Nanobody variants against an FeS cluster biogenesis domain-containing protein

A strand phenylalanine of the target, a bacterial FeS cluster biogenesis domain-containing protein, sits where the starting nanobody's CDR1 and CDR3 come together. Around it lie a helix, neighbouring strands and a loop that mixes hydrophobic and acidic side chains. All structures and mutation outcomes here come from computational prediction and are not measurements.

Target sequence: MEKEKNIPSVVLTERAAQVFKESCQAEGLTLQDTFLRIGARPGGCSGWKYELESNSLEDVGPNDIKILSQDVSVIVDREALTDILGPIRIDYLDKNLVEQGFVFEQLITGHQCGCGESFTPVRDLKNG

Starting nanobody: QWQLVESGGGLVQAGGSLRLSCTASGFSIFLYPMGWYRQTAGNEREWVALINPYGNWDYADSVKGRFTISRDNAKNTVYLQMNSLKPEDTAVYYCTAGLNLADGDEDAYWGQGTPVTVSS

Co-folded model of the target and the binder:
């Protein structure tokens, strides 16, 4: 019995997907060949920070999970998704010139530090 | 480690031009809002320009029509082309990046700065 069958969801809003698609178009990249990678790195007050990359097919490995959201192919390392990121929604904020960028919402209860730039990995939430 | 390294600053006569570069390492700038700020002694940093991932840009009123921000994702670099420079453009210029720039210094990464002096 494989324990990985309950894969946390990764959802792009229409706006986040639109930004990625337009960024690809501006760079001459096609959606068929370009993958949005979601990642995390240690850092910040809550312990981890989100990362985004674009990847080509050559960058996709056997431990990557591929999720289709809003016609965007999203990839994420299996262990990063299950142990660190958890279920997430990705949006794009563009209220004004200084409030722009991709934003992340953990779809389970999490704790961010007072600076607002980091998140608590889901493995630590289970211990608390 | 995420780093931003600015270059291209220096001394230039009024009316001249400079091109600043900001090269990122440790991350790809492709999906990140990127910007330039500047700071004179004793003052807070002043926003200069912003370019977002989907190609929109904007500038502070004091530099519109003279400065152009651009990005080259293949070289992981953002540029600020500064034309028709004035003595009041004298400052240390900083590059910034972040997934969300809304929360100031903690939500953004900053370079070390590159000084620009415009002589009259």
């Amino acid at each position: 019995m494989e324990k990985e069958k309950n894969i946390p969801s990764v959802v792009l809003t229409e706006r986040a997907a639109q930004v990625f698609k337009e960024s690809c178009q501006a760079e001459g990249l096609t959606l068929q060949d370009t993958f949005l990678r979601i990642g995390a790195r240690p850092g910040g007050c809550s312990g981890w920070k989100y990362e985004l990359e674009s990847n080509s097919l050559e960058d996709v490995g056997p431990n990557d999970i591929k999720i289709l959201s809003q016609d965007v192919s999203v990839i994420v390392d299996r262990e990063a998704l299950t142990d660190i990121l958890g279920p997430i929604r990705i949006d794009y904020l563009d209220k004004n010139l200084v409030e722009q960028g991709f934003v992340f919402e953990q779809l389970i209860t999490g704790h961010q530090c007072g600076c607002g730039e980091s998140f608590t990995p889901v493995r630590d939430l289970k211990n608390g | 480690q995420w780093q931003l390294v600015e270059s291209g600053g220096g001394l230039v006569q009024a009316g001249g031009s400079l091109r600043l570069s900001c090269t990122a390492s440790g991350f790809s700038i492709f999906l990140y809002p990127m910007g330039w700020y500047r700071q004179t002694a004793g003052n807070e940093r002043e926003w200069v320009a912003l370019i977002n991932p989907y190609g929109n840009w904007d500038y502070a009123d004091s530099v519109k029509g003279r400065f152009t921000i651009s990005r080259d994702n293949a070289k992981n670099t953002v540029y600020l082309q500064m034309n028709s420079l004035k003595p009041e453009d004298t400052a240390v210029y900083y590059c910034t990046a972040g997934l969300n720039l809304a929360d100031g210094d903690e939500d953004a990464y900053w370079g070390q700065g590159t000084p620009v002096t415009v002589s009259s």

Residues are numbered sequentially along each chain, with no antibody numbering scheme. Every mutation is in the binder, and each variant is built on and compared with the current lead, initially the starting nanobody.

Variant 1. What does Asp58Ile/Ala108Leu do, given that CDR2 Asp58 rests against target Leu97 and CDR3 Ala108 has no consistent target contact? Result: The pair is predicted to stabilize the complex and becomes the current lead. Ile58 touches both Leu97 and Val98 in the target loop, while Leu108 only grazes target Lys49 and Glu117. Binder Leu50 moves from target Leu97 to Val98, and binder Leu99 gains contact with target Glu51 and Phe102. Better packing may explain the gain, but this comparison cannot assign it to either mutation.

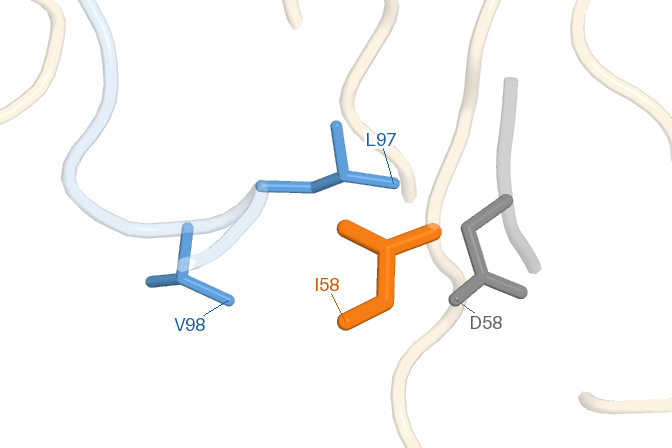
Asp58Ile beside target Leu97 and Val98, with the old side chain in gray, the new one in orange and target residues in blue. Each close-up shows one of several predicted models, with close polar atoms joined by dashes; the discussion ignores those that don't recur across predictions.

Variant 2. CDR3 Asn100 lies against target Gly101 and hydrogen-bonds to the backbone of target Phe102, so how does Asn100Ile fare? Result: This mutation is predicted to stabilize the complex and is carried forward. Ile100 settles against target Val98. Hydrogen bonds appear from binder Trp2, Ser28 and Tyr32 to target Glu51, Ser54 and the Leu52 backbone, respectively, although binder Tyr54 loses its bond to target Arg15. Covering a hydrophobic loop residue, together with these adjustments, probably outweighs the lost polar contacts.

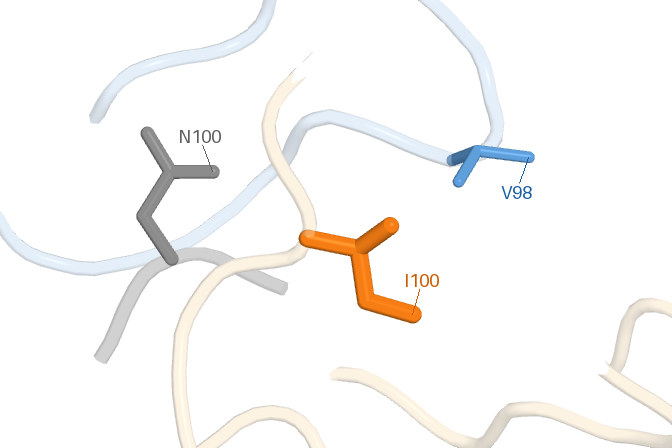
Asn100Ile beside target Val98, with the earlier binder laid onto the new pose.

Variant 3. CDR2 Tyr54 touches target Arg15 and Val19, hydrogen-bonds to Glu22 and bonds through its backbone to Tyr92, while the backbone of CDR3 Ala102 bonds to target Glu99. What follows from Tyr54Phe/Ala102Gly? Result: A large destabilization is predicted, and the current lead stays. Phe54 contacts target Val19 and Glu22 without hydrogen bonding, and Gly102 hardly reaches Glu99. The binder also shifts, losing the bond from its Pro53 backbone to target Ser23. The missing hydroxyl, a more flexible CDR3 or both could be responsible.

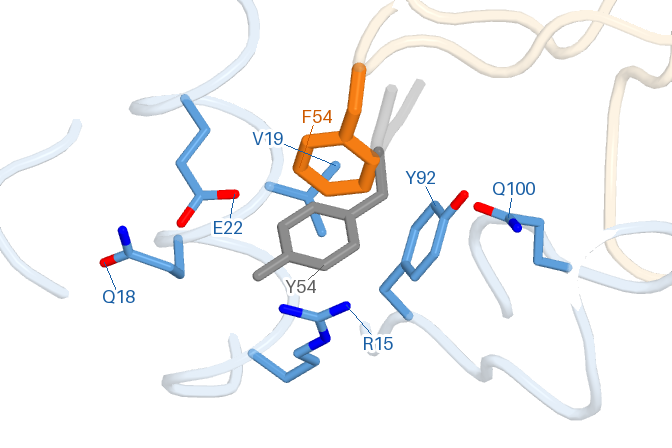
Tyr54Phe among target Arg15, Val19, Glu22 and Tyr92.

Variant 4. With CDR2 Ile58 now lying against target Leu97, what happens when Ile58Asp restores the starting residue? Result: The reversal is predicted to stabilize the complex, giving a current lead that retains Ile100 and Leu108. Asp58 touches target Val98, and binder Asn56 gains contact with Leu97, although binder Asp103 comes near the similarly charged target Glu99. Position 58 apparently does not need a hydrophobic side chain. This hints that Leu108 supplies the gain in variant 1, though the backgrounds differ.

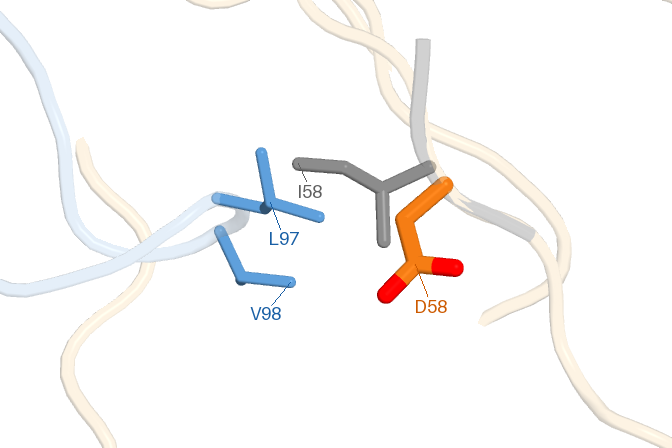
Ile58Asp next to target Leu97 and Val98.

Variant 5. How does Leu31Tyr affect CDR1, where the leucine nestles against target Phe20, Leu52 and Glu53? Result: It is predicted to destabilize the complex strongly and is set aside. Tyr31 keeps those neighbours, reaches target Leu36 and Phe102, and hydrogen-bonds to target Ser54. Meanwhile, binder Ser28 loses its hold on target Glu53 and Ser54. The larger, more polar ring may disturb how CDR1 sits, so extra contacts at one position need not improve the whole interface.

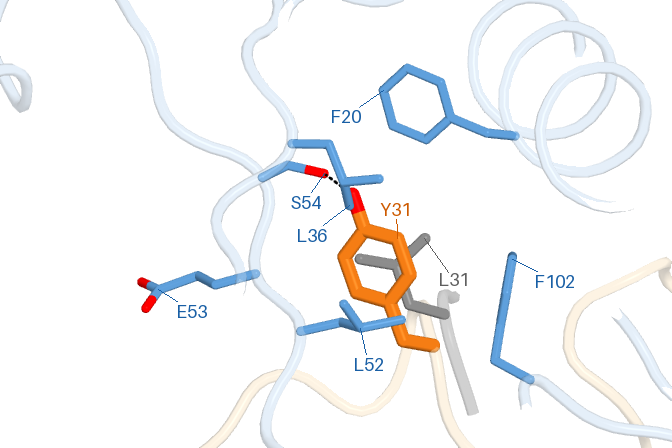
Leu31Tyr among target Phe20, Leu36, Leu52, Glu53, Ser54 and Phe102.

Variant 6. CDR3 Asp107 forms a salt bridge with target Lys49 but also sits near the negatively charged target Glu117. What is the effect of Asp107Asn? Result: The complex is predicted to be much less stable, so Asp107 stays. Asn107 merely brushes Lys49 and Glu117. Because the two side chains are close in size, the likely cause is charge: attraction to the lysine seems to be worth more than relief from the glutamate's repulsion.

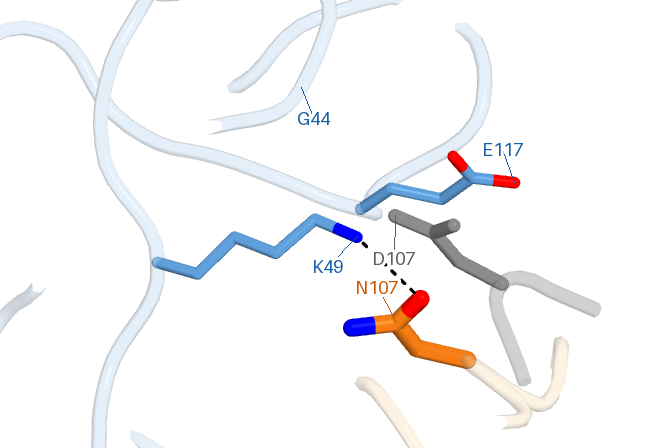
Asp107Asn with target Gly44, Lys49 and Glu117.

Variant 7. What comes of Asn56Tyr in CDR2, where the asparagine touches target Leu97 and hydrogen-bonds to target Gln100? Result: Severe destabilization is predicted, leaving the current lead in place. The variant cannot be positioned reliably, so its contacts are unknown. Plausibly, a bulky ring cannot reproduce the short amide's bond to Gln100.

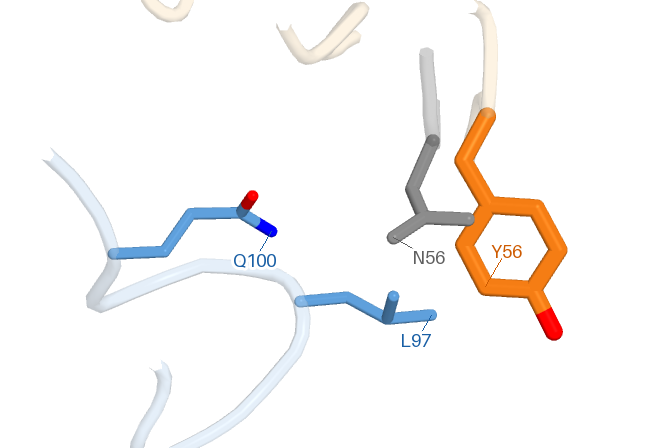
Asn56Tyr with target Leu97 and Gln100.

Variant 8. CDR1 Phe30 spreads across Ser23, Cys24 and Glu27 of the target helix and also meets target Leu29 and Ser54. How does Phe30Ala compare? Result: It is predicted to destabilize the complex greatly and is not kept. Ala30 retains only a faint contact with Ser23. The salt bridge from binder Arg71 to target Glu27 disappears, as do hydrogen bonds from binder Ser28 and the Pro53 backbone. The ring probably both covers this patch and steadies the contacts around it.

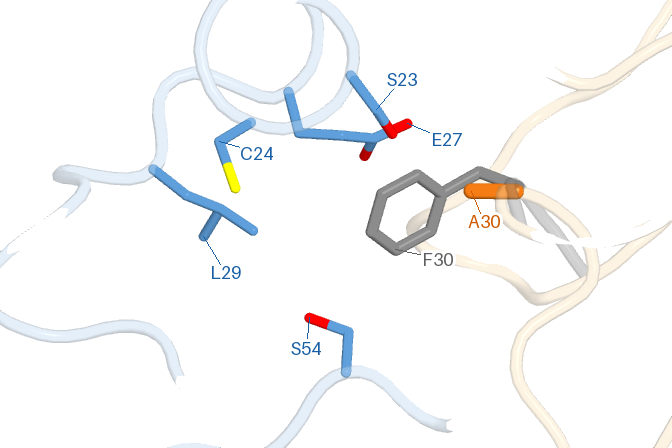
Phe30Ala with target Ser23, Cys24, Glu27, Leu29 and Ser54.

Variant 9. CDR1 Phe27 lightly touches target Leu52 and Glu53, while CDR2 Asn52 hydrogen-bonds to target Gln100 and the Leu97 backbone. What does Phe27Ser/Asn52Leu do? Result: Together the mutations are predicted to destabilize the complex sharply, and neither is retained. No dependable binding arrangement emerges. A leucine side chain cannot make the asparagine's hydrogen bonds, and Phe27 may support the shape of CDR1, but their contributions cannot be separated.

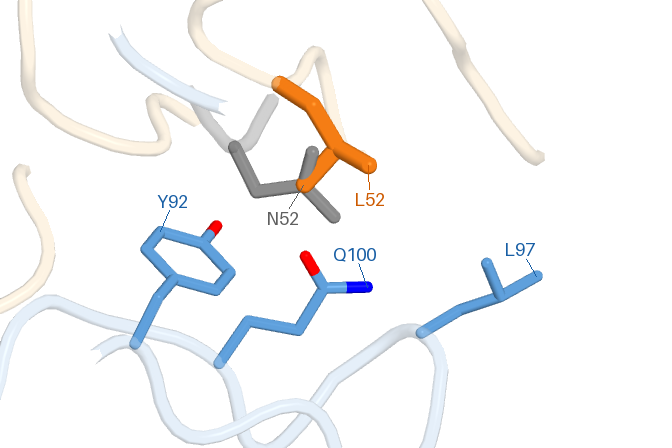
Asn52Leu with target Tyr92, Leu97 and Gln100.

Variant 10. What about Pro33Asn/Asn56Gly, when CDR1 Pro33 skims target Gln100 and Gly101, and CDR2 Asn56 engages target Leu97 and Gln100? Result: The prediction is a far less stable complex, and the current lead is unchanged. Asn33 hydrogen-bonds to the Gln100 backbone, but Gly56 makes no lasting contact, and binder Ser28 lets go of target Glu53 and Ser54. A cost from losing Asn56 would agree with variant 7, although removing the proline could also loosen CDR1.

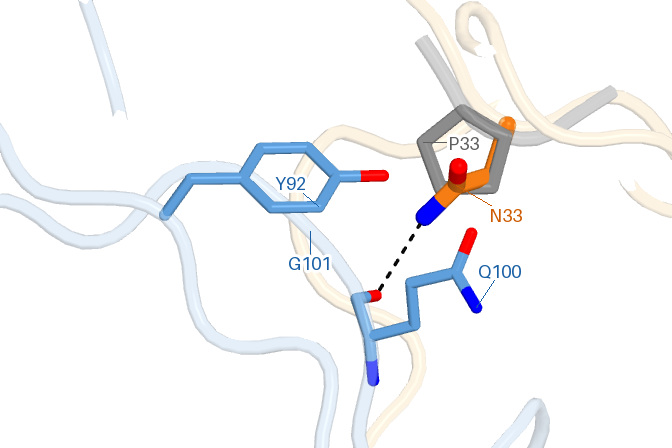
Pro33Asn with target Tyr92, Gln100 and Gly101.

Variant 11. CDR3 Leu108 has no persistent target contact in the current lead. How does the complex respond to Leu108Phe? Result: The mutation is predicted to destabilize it heavily, so the leucine remains. The modelled placement is too uncertain to interpret, and direct contacts do not explain the outcome. One possibility is that this position shapes CDR3 in a way that accommodates leucine but not an aromatic ring.

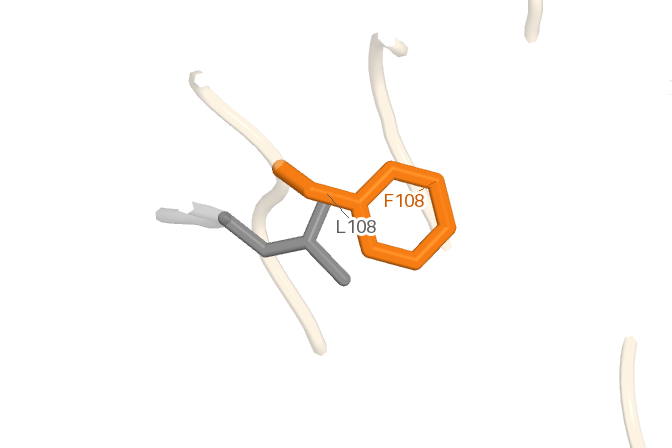
Leu108Phe, with no target residue close enough to be drawn.

Variant 12. What happens with Leu50Tyr in CDR2, where the leucine leans on target Val98? Result: It is predicted to be strongly destabilizing and is dropped. The binder has no reliably modelled position on the target. Since binder Trp47, Asp58 and Ile100 also gather around Val98 in the current lead, there may be too little room for tyrosine.

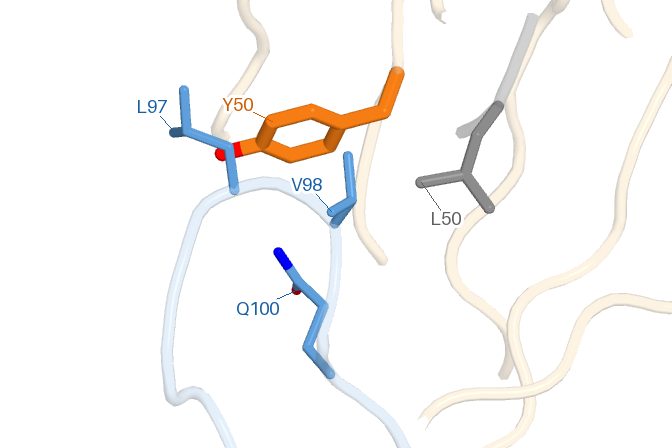
Leu50Tyr with target Leu97, Val98 and Gln100.

Variant 13. CDR3 Glu106 makes no regular contact with the target. What does the charge reversal Glu106Lys bring? Result: A major loss of complex stability is predicted, and Glu106 is kept. Lys106 hydrogen-bonds to the backbone of target Val98 and lies against Val98 and Glu99. The binder changes position, with its Tyr54 gaining bonds to target Arg15 and Asp94 while its Ser28 leaves target Glu53 and Ser54. The lysine may draw the nanobody into a poorer overall fit.

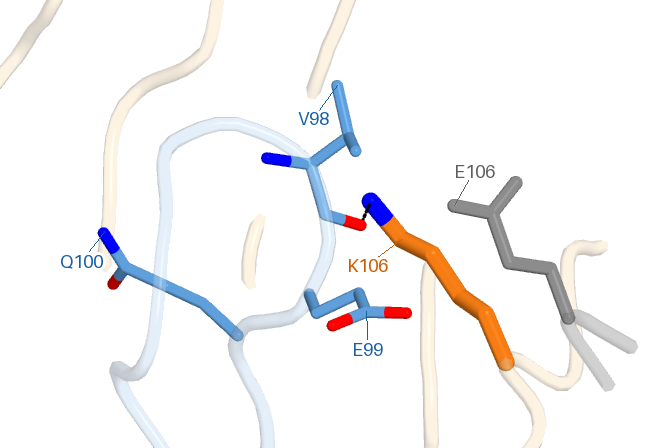
Glu106Lys with target Val98, Glu99 and Gln100, with the earlier binder laid onto the new pose.

Variant 14. CDR2 Tyr54 now rests on target Val19 and hydrogen-bonds to target Glu22, while CDR3 Ile100 covers target Val98. How does Tyr54Phe/Ile100Leu fare? Result: This pair is predicted to destabilize the complex greatly and is not adopted. Phe54 keeps its neighbours but loses the hydrogen bond, and Leu100 contacts target Gln100 instead of Val98. Together with variant 3, this suggests that the hydroxyl matters. However, Tyr54Phe is never tested alone, and altered branching at position 100 could also be costly.

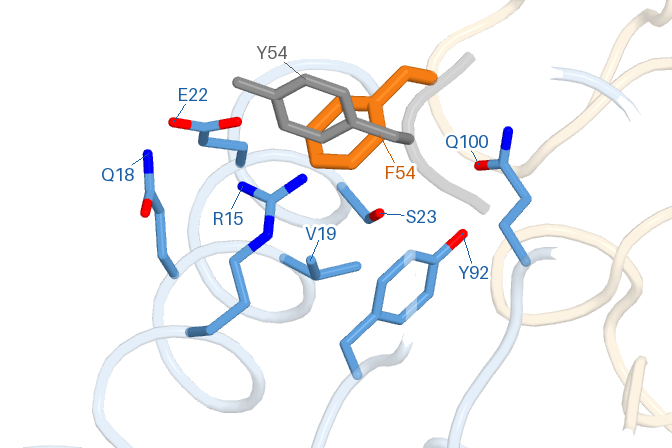
Tyr54Phe with target Arg15, Gln18, Val19, Glu22, Ser23 and Tyr92.

Variant 15. CDR1 Tyr32 lies against target Leu52 and hydrogen-bonds to its backbone, while the backbone of CDR3 Ala102 bonds to target Glu99. What is the outcome of Tyr32Gly/Ala102Ile? Result: The complex is predicted to be severely destabilized, so the current lead stands. The binding geometry is too uncertain to assign new contacts. Glycine removes a side chain that grips the target strand, and isoleucine may crowd CDR3, so either could account for the loss.

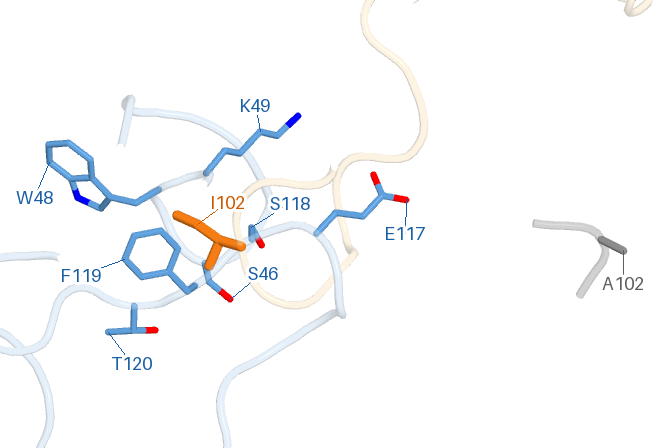
Ala102Ile with the variant laid onto the earlier design's pose, near target Trp48, Lys49, Glu117 and Phe119.

The best design overall is variant 4. It differs from the start by Asn100Ile/Ala108Leu and is predicted to form a much more stable complex, with a confidently modelled interface.

Final nanobody: QWQLVESGGGLVQAGGSLRLSCTASGFSIFLYPMGWYRQTAGNEREWVALINPYGNWDYADSVKGRFTISRDNAKNTVYLQMNSLKPEDTAVYYCTAGLILADGDEDLYWGQGTPVTVSS

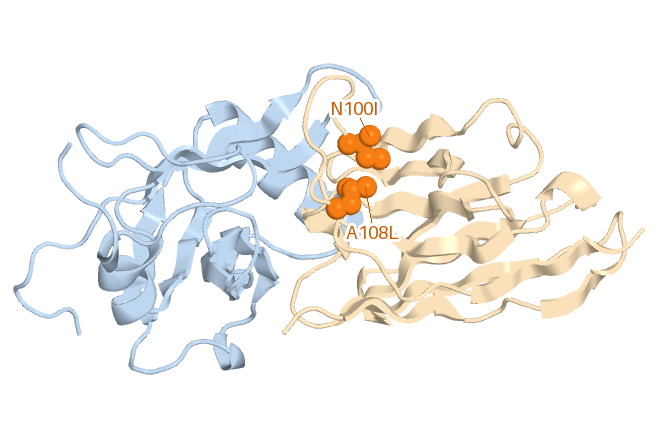
The whole final complex, with the target in pale blue, the binder in pale orange and side chains that differ from the start as orange spheres.

What does this target want from a binder? Around target Val98, the predictions favor aliphatic side chains at binder positions 50 and 100, leucine and isoleucine respectively, alongside Trp47 and with aspartate preferred to isoleucine at 58. Nearby, the short amides of binder Asn52 and Asn56 supply hydrogen bonds to target Gln100. Against the target helix and adjoining strand, the predictions favor a large ring at binder Phe30 and a compact hydrophobe at Leu31. Binder Ser28, Tyr32 and Tyr54 add hydrogen bonds there, though their individual value is not isolated. In CDR3, a negative charge at 107 is favored opposite target Lys49, while Glu106 and Leu108 seem to matter despite lacking steady contacts.

The predictions argue against aromatic replacements at binder positions 31, 50, 56 and 108, against trimming Phe30, and against neutralizing Asp107 or reversing the charge of Glu106. They also favor preserving existing contacts, such as those of binder Ser28 with target Ser54, over adding new ones at their expense.